Student: An aspartate sits in a short loop beside the strands that form this site on the bacterial acyl-coenzyme A thioesterase PaaI.

Target: MDPNAAHQMFEADEASRALGIELVEAADGHAVARMKITSAMVNGHDIAHGGYLFLLADTTFACACNSHGPVTVAAGAEIDFVASARLGDELTATAAERTRYGRNGIYDVTVCRADGAVIAEFRGRSRVIGQKDKS

Starting nanobody: QVQLVESGGGLVQPGGSLRLSCVASGFTSGPIYMNWFRQAPGKEREFVAGVLLPVNILYYADSVKGRFTVSRDDAKNTVYLQMNSLKPEDTGVYYCKRQYVVLHDELWGQGTQVTVSS

How does the nanobody meet that aspartate?

Tutor: That is the target's D115. Binder F37 and F47 rest against it, and N35 hydrogen-bonds to its backbone and that of A114. Numbering is sequential along each chain, with no antibody scheme. Every structure and binding effect here comes from computation, not measurement.

Student: What does the swap I57->F do in the nanobody's CDR2?

Tutor: It is predicted to destabilize the complex. I57 lies against target V24, while the mutant has no reliable placement. A rigid ring may fit there less well than branched isoleucine.

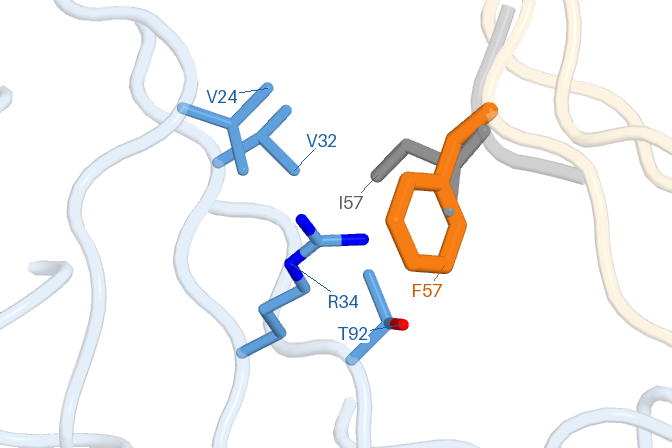
I57->F overlaid on the parent's pose near target V24, V32, R34 and T92, with the old side chain gray, the new one orange and target residues blue. Throughout, dashed lines are the polar contacts of just the one model drawn; only those that persist from model to model count as bonds in the text.

Student: And V55->S in the same loop?

Tutor: That is predicted to be harmful. V55 leans on target E25, and with serine the pose becomes uncertain. Valine probably supplies a nonpolar surface that serine lacks.

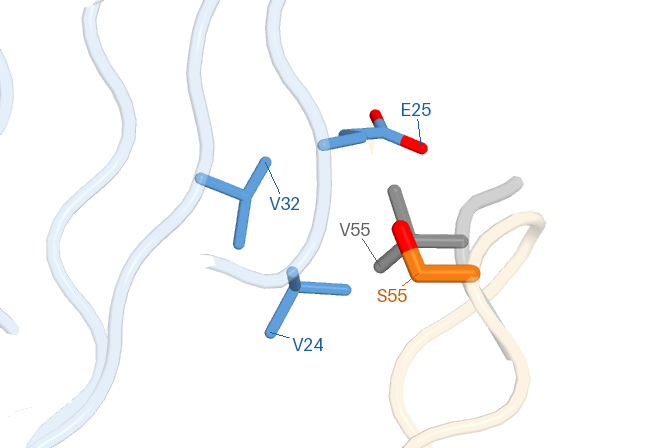
V55->S near target V24, E25 and V32.

Student: What about L52->N, also in CDR2?

Tutor: The prediction is a less stable complex. Leucine covers target T92, but the asparagine mutant finds no dependable pose. Burying an amide without good hydrogen-bond partners may be the cost.

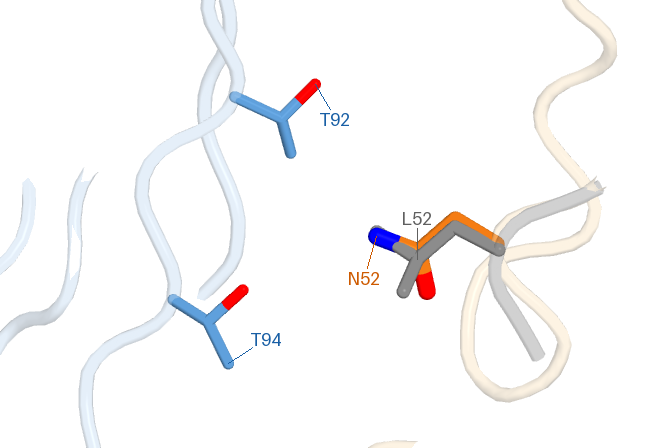
L52->N overlaid on the parent's pose near target T92 and T94.

Student: How does P31->V fare in CDR1?

Tutor: It is predicted to be harmless, with no clear gain. Valine touches target T94 as proline does, and binder Y33 adds a hydrogen bond to the target's R113 backbone. One compact nonpolar residue seems to stand in for another. The parent sequence keeps proline.

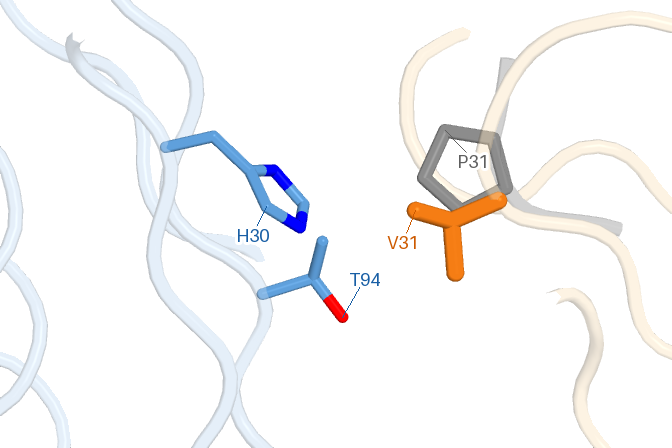
P31->V near target H30 and T94.

Student: What happens with P54->R in CDR2?

Tutor: The complex is predicted to be destabilized. P54 has no lasting target contact, yet the mutant cannot be placed with confidence. Contacts don't explain this, though proline may help shape the loop.

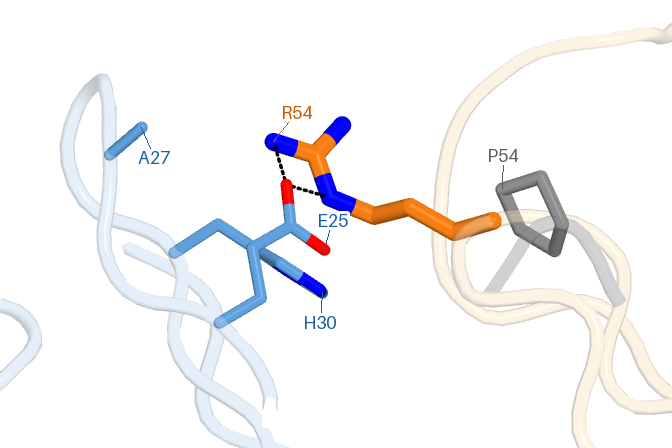
P54->R near target E25, A27 and H30.

Student: And Y33->G in CDR1?

Tutor: This swap is predicted to be harmful. The tyrosine lies across target C112 and G116. Glycine removes the whole side chain, presumably leaving a gap, and no trustworthy pose emerges.

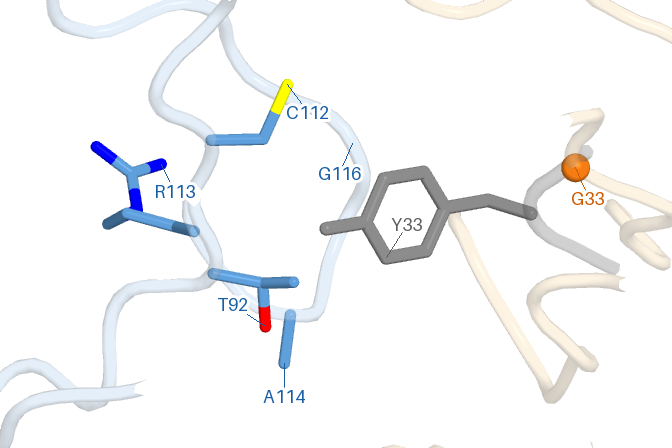
Y33->G near target T92, C112, R113, A114 and G116.

Student: What does Y100->N do in CDR3?

Tutor: It is predicted to stabilize the complex, so this mutant becomes the parent sequence. Neither residue touches the target consistently, and binder N35 even loses its hydrogen bond to the A114 backbone. The contacts leave the gain unexplained.

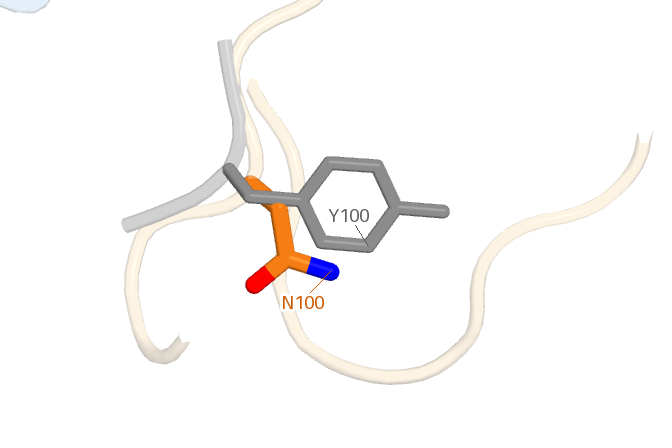
Y100->N, with no target residue close enough to draw.

Student: What about I32->V in CDR1?

Tutor: The predicted effect is neutral, and isoleucine stays. Neither side chain keeps up a contact with the target, so trimming one carbon apparently matters little.

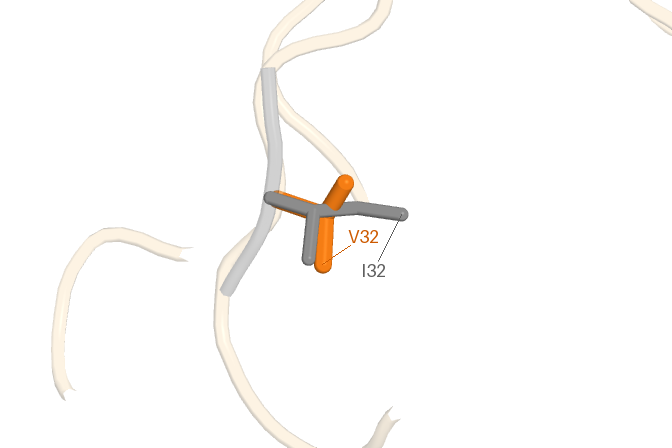
I32->V, with no target residue near enough to show.

Student: And P31->L beside it?

Tutor: That is predicted to be very harmful. Proline's contact with target T94 gives way to an uncertain pose. Since valine is tolerated, leucine's longer reach is a likelier problem than the loss of proline's ring.

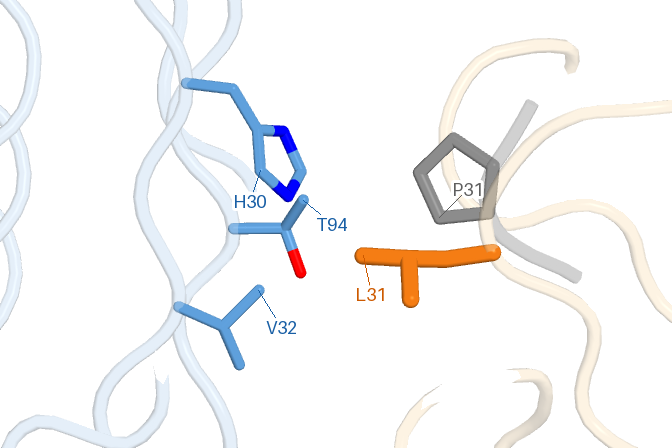
P31->L near target H30, V32 and T94.

Student: How does Y59->D fare in CDR2?

Tutor: It is predicted to destabilize the complex greatly. Y59 hydrogen-bonds to target T92 and rests on A114, whereas the mutant has no credible pose. Aspartate is probably too short for both jobs, and it brings negative charge toward target E90 and D115.

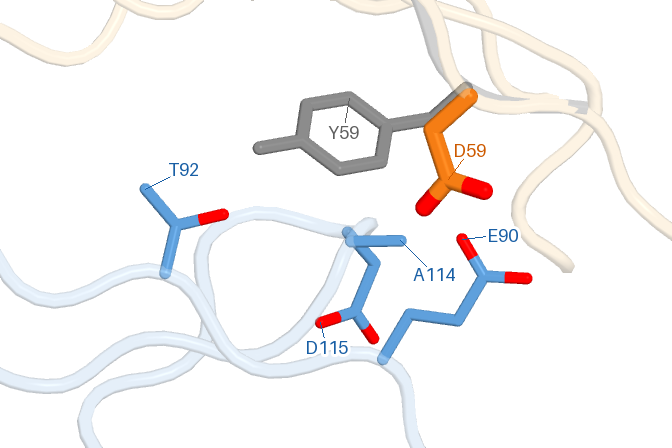
Y59->D overlaid on the parent's pose near target E90, T92, A114 and D115.

Student: What does V55->N do?

Tutor: A large loss of stability is predicted. In the current parent sequence, V55 touches target V32 as well as E25, and asparagine leaves the placement in doubt. Together with serine, this suggests the spot prefers a nonpolar side chain.

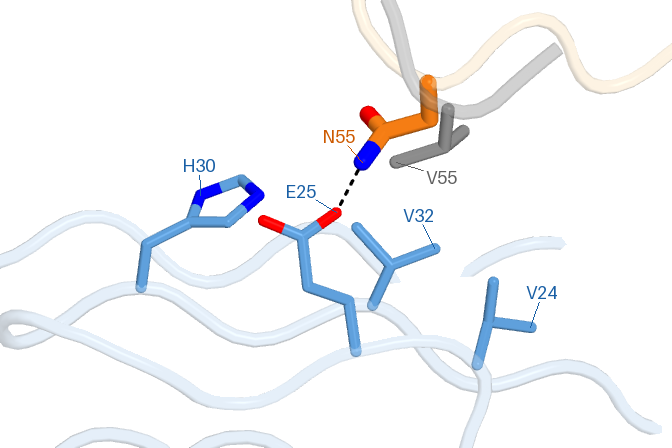
V55->N near target V24, E25, H30 and V32.

Student: And V102->E in CDR3?

Tutor: It is predicted to be helpful, and it joins N100 in the parent sequence. Both side chains only graze target A96 and R98, while binder K97 gains a hydrogen bond to the D115 backbone. A negative charge near R98 plausibly helps, although this mutant shows no salt bridge there.

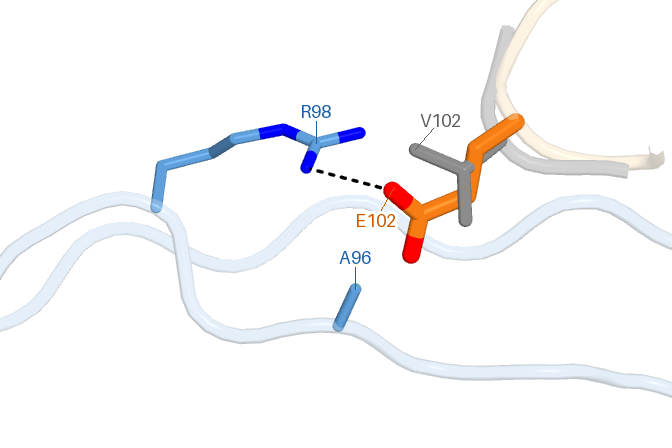
V102->E near target A96 and R98.

Student: What about I57->P?

Tutor: The complex is predicted to be much less stable. Proline still touches target V24, and binder H104 picks up a contact with V118, but L52 comes away from T92. Proline's constrained backbone may distort CDR2. With phenylalanine also disfavored, being nonpolar seems insufficient here.

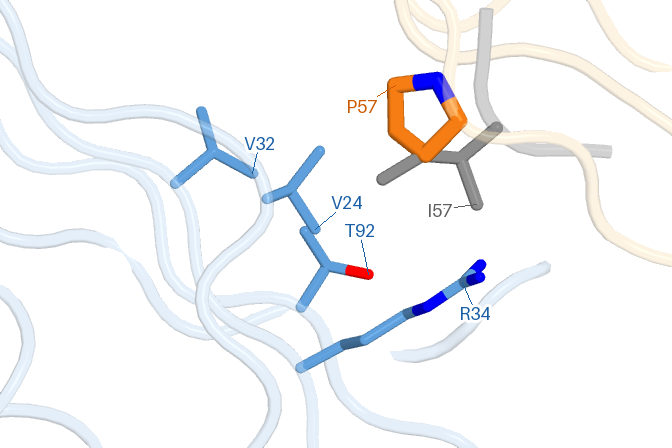
I57->P near target V24, V32, R34 and T92.

Student: How does Y33->H fare?

Tutor: It is predicted to be harmful. Histidine keeps the contact with target G116 but loses C112. As with glycine, the likely trouble is too little side chain to span both.

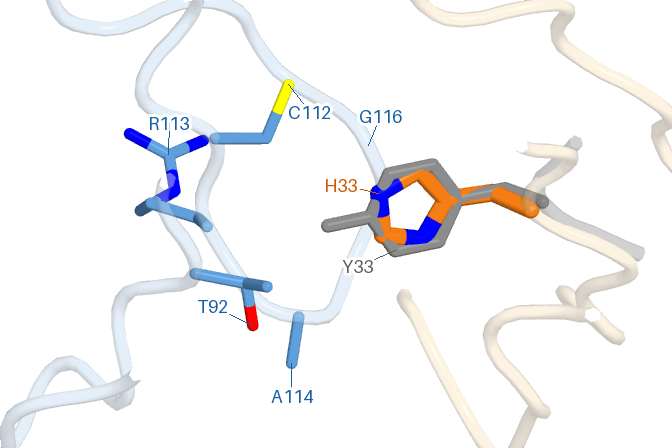
Y33->H near target T92, C112, R113, A114 and G116.

Student: What does H104->K do in CDR3?

Tutor: This swap is predicted to stabilize the complex and is carried forward. Histidine hydrogen-bonds to target E121. Lysine forms a salt bridge with it and also hydrogen-bonds to T110. A flexible chain with a full positive charge seems well suited to that pair.

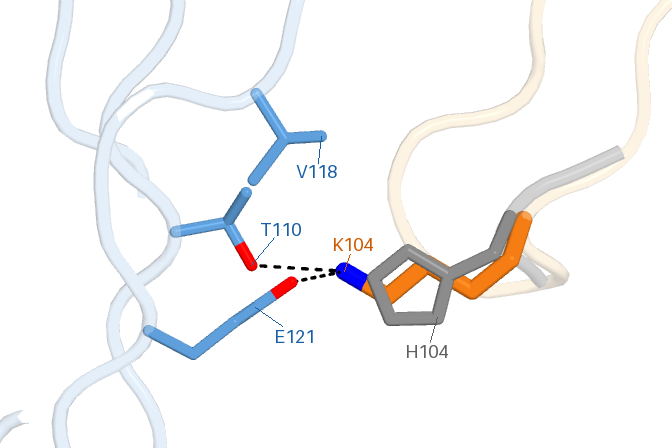
H104->K near target T110, V118 and E121.

Student: And P54->R on this parent sequence?

Tutor: Here it is predicted to be strongly harmful. Where proline has no steady contact, arginine makes a salt bridge with target E25 and lies against H30, and binder V101 gains contact with C112. However, L52 leaves T92, binder K65 loses its salt bridge to E90, and K97 loses its bond to the D115 backbone. The nanobody may be shifting at the expense of its other contacts, which would also fit the earlier uncertain pose.

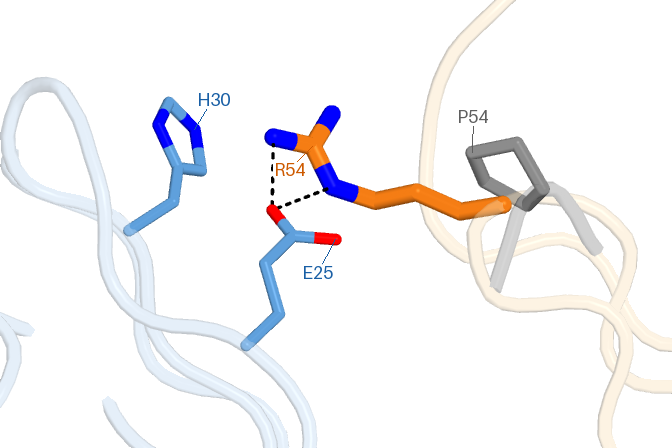
P54->R near target E25 and H30.

Student: Which design comes out best overall?

Tutor: The one carrying Y100->N/V102->E/H104->K, all in CDR3. It is predicted to form a far more stable complex than the start, with a confidently modelled interface. In this model E102 does form a salt bridge with target R98, and N35 again bonds to the A114 backbone.

Final nanobody: QVQLVESGGGLVQPGGSLRLSCVASGFTSGPIYMNWFRQAPGKEREFVAGVLLPVNILYYADSVKGRFTVSRDDAKNTVYLQMNSLKPEDTGVYYCKRQNVELKDELWGQGTQVTVSS

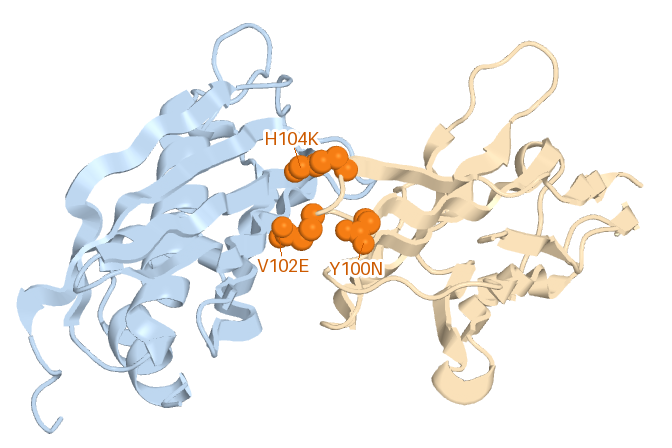
The whole final complex, target pale blue and binder pale orange, with side chains that differ from the start as orange spheres.

Student: So what does this target want from a binder?

Tutor: The predictions favor a closely fitted nonpolar core: a compact residue at binder position 31 against target T94, L52 on T92, V55 on E25 and V32, and I57 on V24. They favor tyrosines at 33, spanning C112 and G116, and at 59, reaching T92 and A114. Binder N35, K97 and Q99 hydrogen-bond to the backbone of the A114–G116 loop, with F37 and F47 alongside, though none of these is varied here.

In CDR3 they favor complementary charges, glutamate at 102 for target R98 and lysine at 104 for E121, plus asparagine over tyrosine at 100 for unclear reasons. They disfavor polar swaps at 52 and 55, smaller replacements for Y33 or Y59, leucine at 31, phenylalanine or proline at 57, and arginine in place of P54, even when it gains a salt bridge.